# Fitting a minibinder to a strand edge of a DUF960 protein

An exposed β-strand poses a double chemical problem. Its backbone offers hydrogen bonds only to a partner in the proper register, while the side chains around it mix greasy surface with charges that are costly to take out of water. Here the site belongs to a DUF960 domain-containing protein from Bacillota, and the partner is an 86-residue minibinder.

The target sequence is: MFNGKRYITRGIKENIRVDMQIYMWKLIDKLKRKENFQLDYLQVFKLEPKKIDGLTFQKIIHKQEVEPYSDTKIVSVSDIVSKKIFVISSTDEEGQEYSTMMLSNEY

The starting binder is: MKSLKERVEEKVESVIKELEKKGYKVEDVEIRVKGSEIKGVLRAIALAFKALAEEIEKGDPDVDVVLVFRKPSDGSSVYITARLRR

Predicted starting complex, target first:
Amino acid sequence: MFNGKRYITRGIKENIRVDMQIYMWKLIDKLKRKENFQLDYLQVFKLEPKKIDGLTFQKIIHKQEVEPYSDTKIVSVSDIVSKKIFVISSTDEEGQEYSTMMLSNEY
Amino acid sequence: MKSLKERVEEKVESVIKELEKKGYKVEDVEIRVKGSEIKGVLRAIALAFKALAEEIEKGDPDVDVVLVFRKPSDGSSVYITARLRR
């Protein structure tokens, strides 16, 4: 799963900076290398602001639902976003794997 | 006068010691520092680790932190990664 060509939707292109896209792909690649770990075809990223004592960070919650997994990152970035993102592993009619990153409202 | 690197390293070490006294474990610490000064970065580091601890207390068994602070005008940067767990 999560092999082959990597696509993004228009919503991702317009709303999520490239460096954040690369980071989310990197988090998925990290799970692919995790021993004895079952990947779900759906990866969920909740991007939320985290405010503490007047400073705002980017919180990133990475989850799977069928095989339980949850990991939280606190990241200092200049462009704070509030979005729910899906990354879906699919197979085309010819058996070729591909992956698509999209906003949850584009699903 | 201490460099940005020395001040950041000392701040991270201090924050880690405080967290360890509260029963947290801090692992896999990496610090990269470039340049001379980023306003407010030491406070931001402390608050980021506080935010991490708050997320663990909500039931996440461990939390990674990736902090990147940049000052575009002169190319100064601070990059910190760590893993916090209880």
């Amino acid at each position: 799963m999560f092999n082959g060509k990597r696509y993004i939707t228009r919503g991702i292109k317009e709303n999520i900076r490239v460096d954040m896209q690369i980071y989310m792909w990197k988090l998925i690649d990290k799970l692919k290398r995790k021993e004895n770990f079952q990947l779900d075809y759906l990866q969920v990223f909740k991007l939320e602001p985290k405010k503490i004592d007047g400073l705002t960070f980017q919180k990133i919650i990475h989850k799977q639902e069928v095989e339980p997994y949850s990991d939280t990152k606190i990241v200092s970035v200049s462009d704070i976003v509030s979005k729910k993102i899906f990354v879906i592993s699919s197979t085309d009619e010819e058996g070729q794997e591909y992956s698509t990153m999209m906003l949850s409202n584009e699903y | 006068m201490k460099s940005l690197k020395e001040r950041v390293e000392e701040k991270v070490e201090s924050v880690i010691k405080e967290l360890e006294k509260k029963g947290y474990k801090v692992e896999d610490v990496e610090i990269r520092v470039k340049g001379s000064e980023i306003k407010g970065v030491l406070r931001a580091i402390a608050l980021a680790f506080k935010a991490l601890a708050e997320e663990i207390e909500k039931g996440d068994p461990d939390v990674d932190v990736v902090l990147v602070f940049r000052k575009p005008s002169d190319g100064s940067s601070v990059y910190i990664t760590a893993r916090l767990r209880r």

None of these binders has been made or assayed, and every structure and binding outcome is a computed prediction.

At the start, binder strand 3 runs alongside the target strand spanning T72 to S76. Binder helix 2 lies across target I52, L55 and F57 and forms salt bridges with target K50 and K59. Each mutant is compared with the working design, the highest-ranked sequence up to that point.

## Strand 3 beside target S76

Where does the L67F mutant stand relative to the working design in binding the target? It is predicted to fall far behind. Binder L67 only grazes target I74, and with phenylalanine there the complex has no reliable modelled arrangement. So faint a contact does not explain the loss, though the larger ring may disturb the binder's own packing.

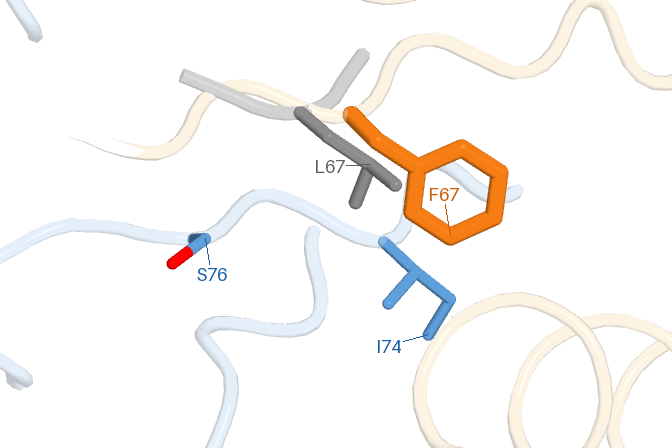
L67F is laid onto the earlier design's pose, with the old side chain gray, the new one orange, and target I74 and S76 blue. In every panel, a dashed line is a polar contact in that particular model; the discussion ignores those that don't recur across predictions.

Where does F69T land against the working design? Far below it in predicted binding. The ring of binder F69 rests against target S76, whereas the threonine mutant cannot be placed with confidence. A short, polar side chain probably cannot replace that broad surface.

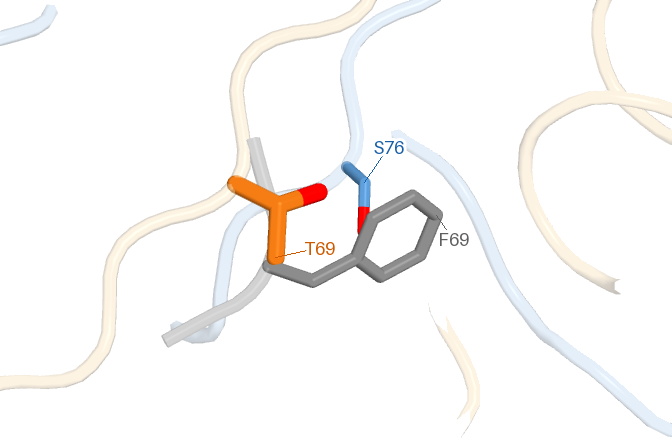
F69T is shown beside target S76.

Which way does affinity move with V68P? Upward, by prediction, and the change enters the working design. Binder V68 hardly reaches target S76, but proline settles against it. New backbone hydrogen bonds also join binder D64 to target I74 and binder V66 to target S76. Proline restricts backbone rotation, and here it may hold the strand in a shape suited to pairing.

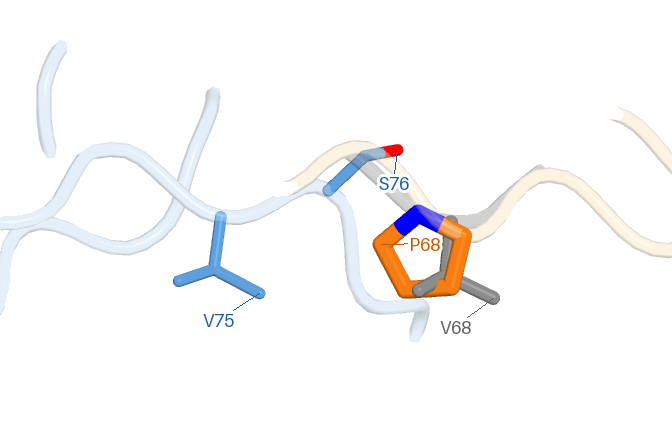
V68P is shown with target V75 and S76.

Does P68K strengthen or weaken the complex? It is predicted to weaken it greatly. Binder P68 sits against target S76, and lysine leaves no dependable structure to inspect. A long, flexible, charged side chain may be hard to accommodate here.

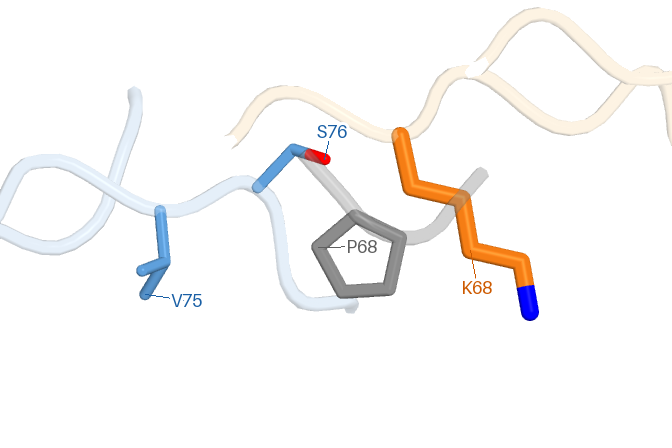
P68K is shown with target V75 and S76.

## The face of helix 2 and the end of strand 3

Is it true that L47I and the working design bind about equally? No, the mutant is predicted to bind far worse. Binder L47 nestles among target D53, L55 and F57, while isoleucine yields no trustworthy placement. The two side chains are equally large and similarly greasy, so the likely cause is shape: isoleucine branches closer to the backbone.

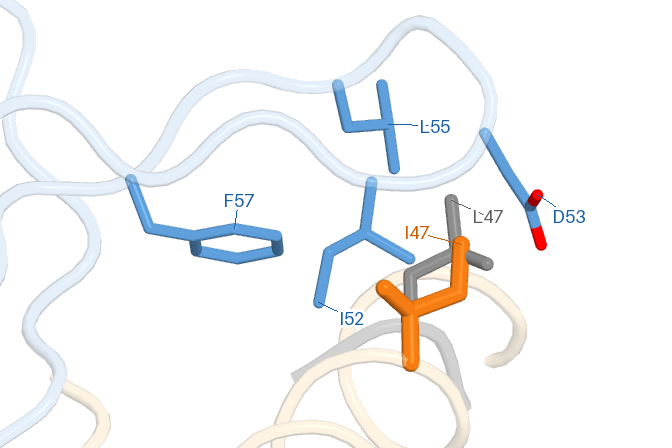
L47I is shown among target I52, D53, L55 and F57.

Where does F69I stand relative to the working design? Far behind in computed binding. The contact between binder F69 and target S76 gives way to an uncertain complex. Since isoleucine fares as threonine does, hydrophobicity alone seems insufficient, and the ring's reach or flatness may matter.

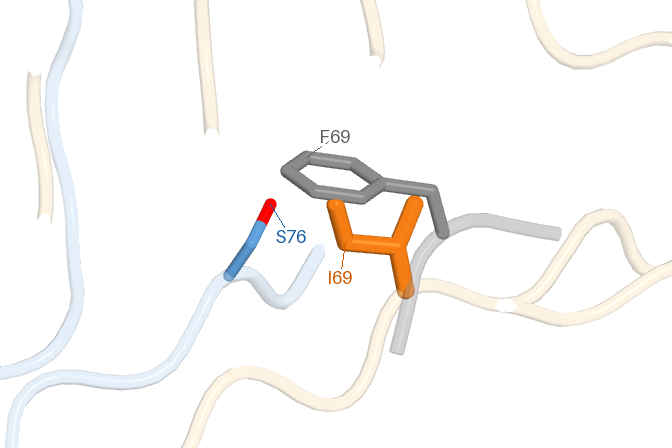
F69I is shown beside target S76.

Where does a mutant with both L47N and F69Y land? Its predicted binding is far below that of the working design. Binder L47 covers target L55 and F57, and binder F69 meets target S76, but the mutant has no clear docking. Asparagine would bring a polar amide to a greasy patch, and tyrosine adds a hydroxyl to the ring. Either change could be responsible.

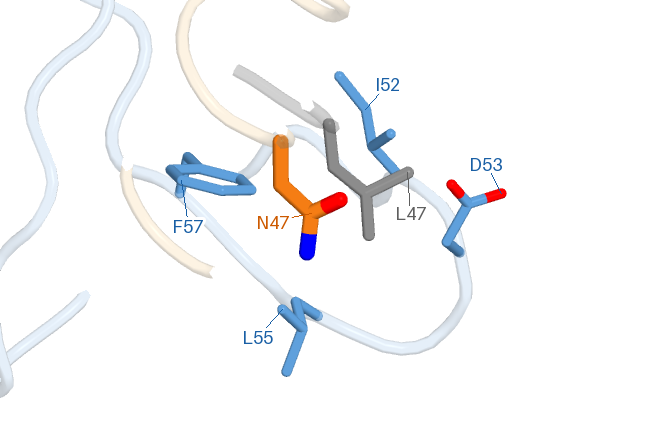
L47N is shown among target I52, D53, L55 and F57.

In which direction does A51V move affinity? Sharply downward, in the prediction. Binder A51 fits against target K50, I52 and I74, and with valine no convincing complex emerges. The space probably suits a methyl group and little more, and valine is also less comfortable in a helix.

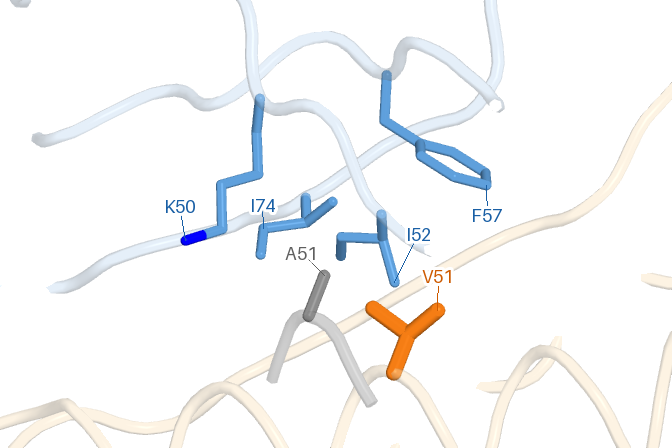
A51V is shown with target K50, I52, F57 and I74.

Do E54S and F69L together strengthen or weaken the complex? They are expected to weaken it severely. Binder E54 forms a salt bridge with target K50, and binder F69 lies against target S76; the mutant's contacts cannot be assigned reliably. Serine gives up the charge and leucine the ring, and their effects cannot be separated.

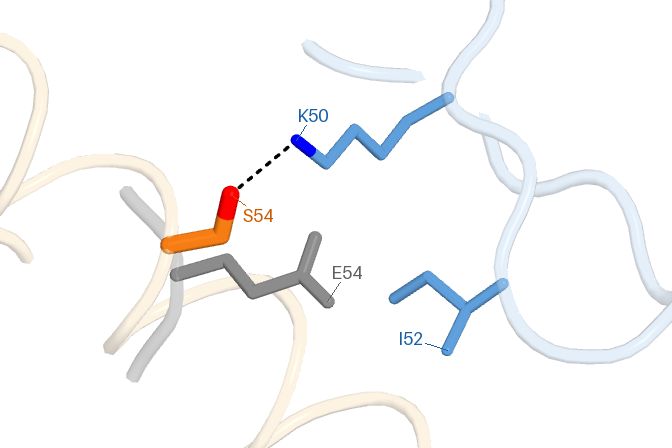
E54S is shown with target K50 and I52.

## Around target D71 to I74

Is it true that D64G leaves binding about where it is? No, the mutant is predicted to bind far better, and it becomes the working design. Binder D64 leans on target K73 and forms a salt bridge with it, but also sits near the negative charge of target D71. Glycine drops these side-chain interactions and keeps the backbone hydrogen bonds to target T72 and I74. Farther along, binder P68 trades its packing against target S76 for a hydrogen bond from its backbone. Relief of repulsion, or a freer backbone, may outweigh the lost salt bridge.

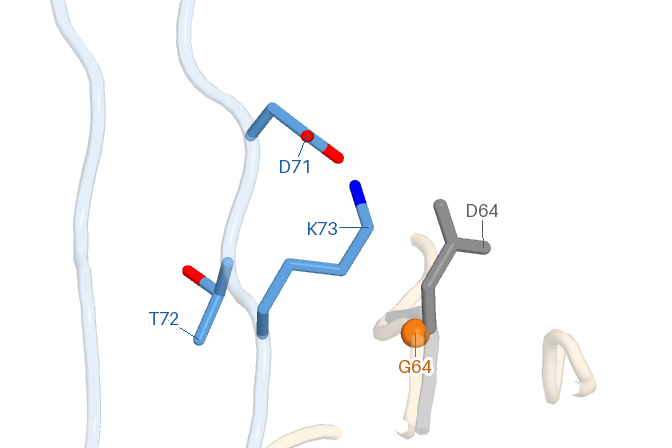
D64G is shown with target D71, T72 and K73.

Where does the mutant combining L52A and D60E stand? Ahead of the working design in predicted binding, so both changes are carried forward. Binder L52 presses on target I74, which alanine only brushes. Binder E60 keeps the hydrogen bond that aspartate makes to target T72, and its longer side chain also lies against that residue. Binder V66 gains contact with target K73, while binder V65 loses contact with target I74. The interface may be settling into a better fit, but neither change can be credited alone.

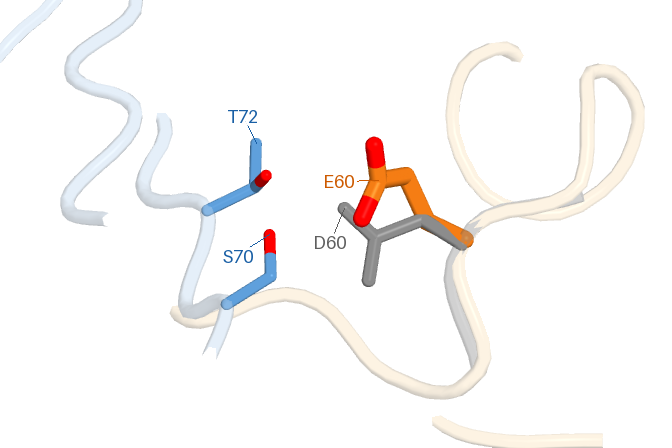
D60E is shown with target S70 and T72.

## Helix 2 and strand 3 against the target sheet

Where does A48F land relative to the working design? Far below it, as computed. Binder A48 touches target F57, and phenylalanine reaches target I74 and V75 as well. However, binder A51 loses target I74, and binder P68 reverts from hydrogen bonding with target S76 to resting against it. The ring may wedge the partners out of their closest fit, despite its added contacts.

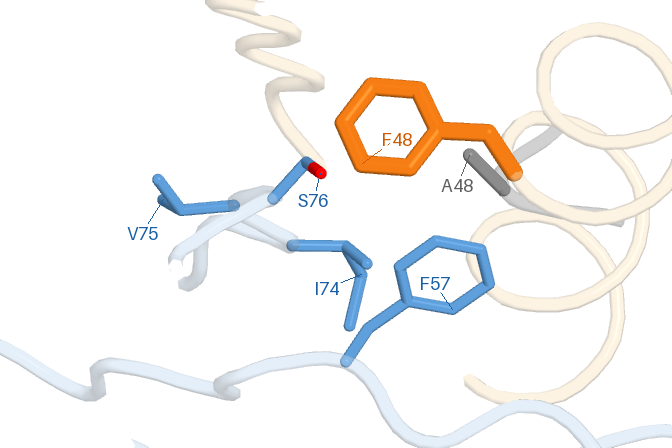
A48F is shown with target F57, I74, V75 and S76.

Which way does affinity move with E55W and V66L together? Predicted affinity drops steeply. Binder E55 forms salt bridges with target K50 and K59, and binder V66 lies against target K73 and V75. The mutant finds no credible placement. Tryptophan removes the charge and leucine lengthens a side chain on the paired strand, so either or both may contribute.

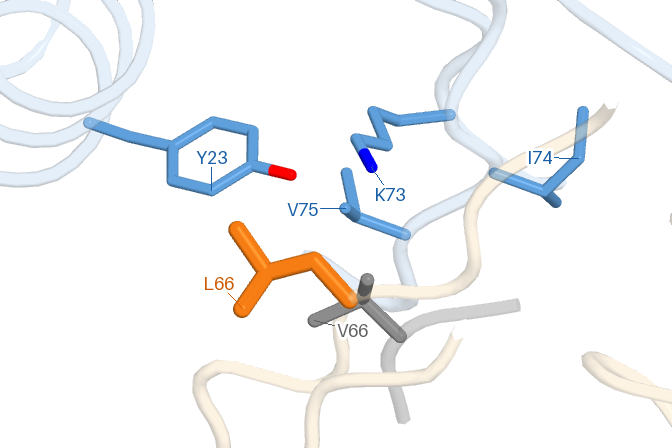
V66L is shown with target Y23, K73, I74 and V75.

Does E55K strengthen or weaken the complex? The prediction is a large weakening. The glutamate at binder position 55 pairs with target K50 and K59, and with lysine the binder's position becomes uncertain. Repulsion is a likely cause, especially as binder K58 already lies near those target lysines.

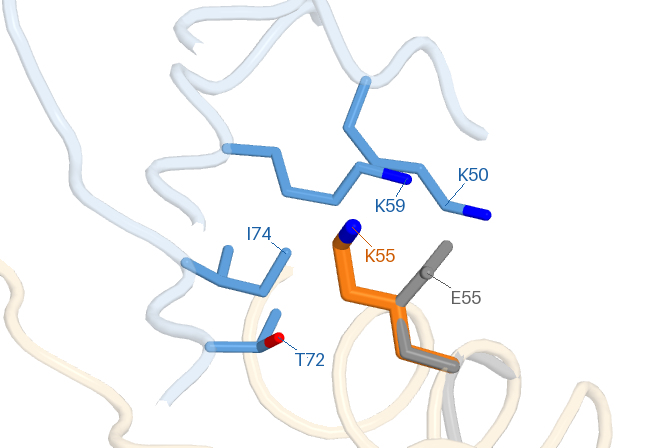
E55K is laid onto the earlier design's pose, with target K50, K59, T72 and I74.

Is it true that a mutant with A48W and K50M binds about as well as the working design? No, its modelled binding is far worse. Binder W48 keeps contact with target F57, reaches target I74 and hydrogen-bonds to that residue's backbone. Binder M50 touches target I52, as the lysine does. Yet binder A51 loses target I74, binder V66 loses target K73, and binder P68 exchanges its hydrogen bond to target S76 for packing. The resemblance to A48F suggests crowding at position 48, although K50M may play a part.

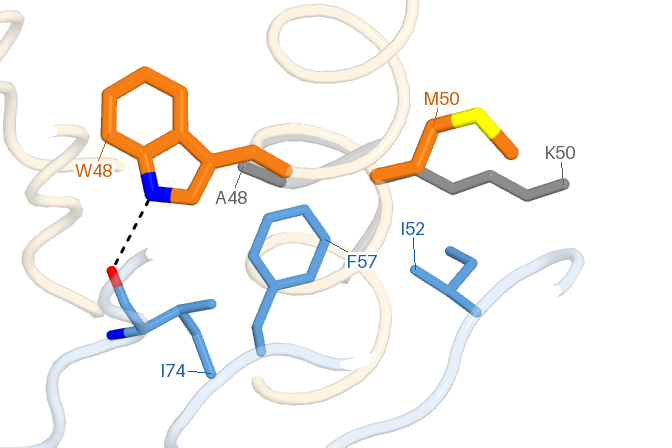
A48W and K50M are shown with target I52, F57 and I74.

## Strand 3 along target K73 to S76

Where does P68N stand relative to the working design? About level in predicted binding, and proline stays. Both binder residues hydrogen-bond to target S76 through the backbone, which may be why the ring is dispensable in this setting. The valine and lysine comparisons come from earlier backgrounds, where proline's contact is one of packing.

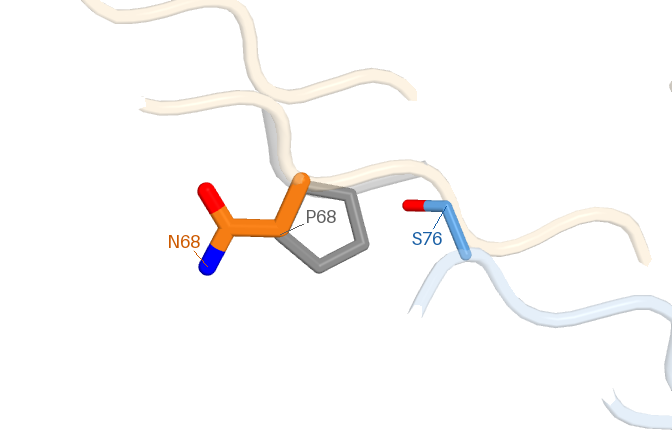
P68N is shown beside target S76.

Where does V66A land against the working design? On a par, by prediction, and valine stays. Alanine gives up the side-chain contacts of binder V66 with target K73 and V75 but preserves the backbone hydrogen bonds to target I74 and S76. The backbone appears to do most of the work here.

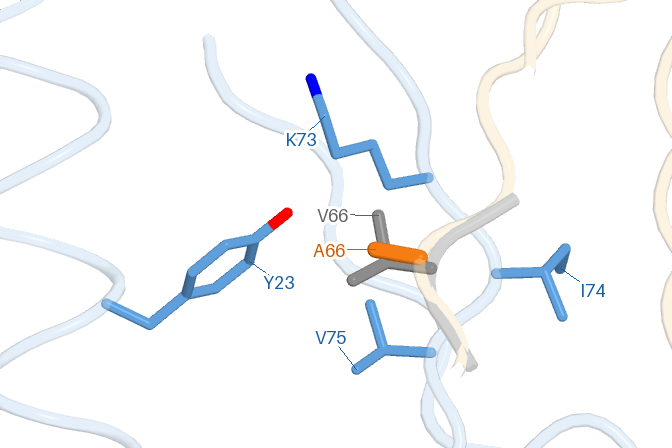
V66A is shown with target Y23, K73, I74 and V75.

## The whole interface

The best design in the series carries L52A, D60E, D64G and V68P. It is predicted to bind far better than the start, with a confidently modelled interface.

Its sequence is: MKSLKERVEEKVESVIKELEKKGYKVEDVEIRVKGSEIKGVLRAIALAFKAAAEEIEKGEPDVGVVLPFRKPSDGSSVYITARLRR

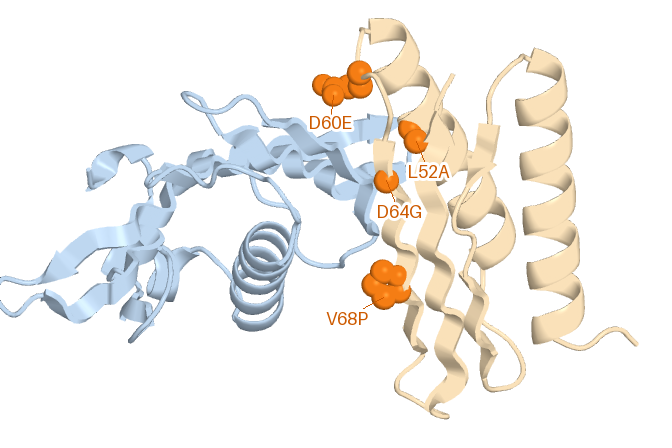
The final complex is shown with the target pale blue, the binder pale orange, and the side chains that differ from the start as orange spheres.

Along binder strand 3, the predictions favor backbone pairing with target T72, I74 and S76. They prefer glycine to aspartate at binder position 64, near target D71, and accept valine or alanine at 66. Binder position 68 suits proline, with asparagine comparable in the final background. Leucine at 67 and phenylalanine at 69 are best retained.

On binder helix 2, the predictions favor leucine at 47 against target L55 and F57, alanines at 48 and 51, and glutamate at 55 facing target K50 and K59. Binder E54 adds a salt bridge of unisolated value, and binder A52 and E60 are supported only as a pair.

The binder changes to avoid, on these predictions, are added bulk at 48, 51 or 67, branching next to the backbone at 47 or 69, and lysine at 55 or 68.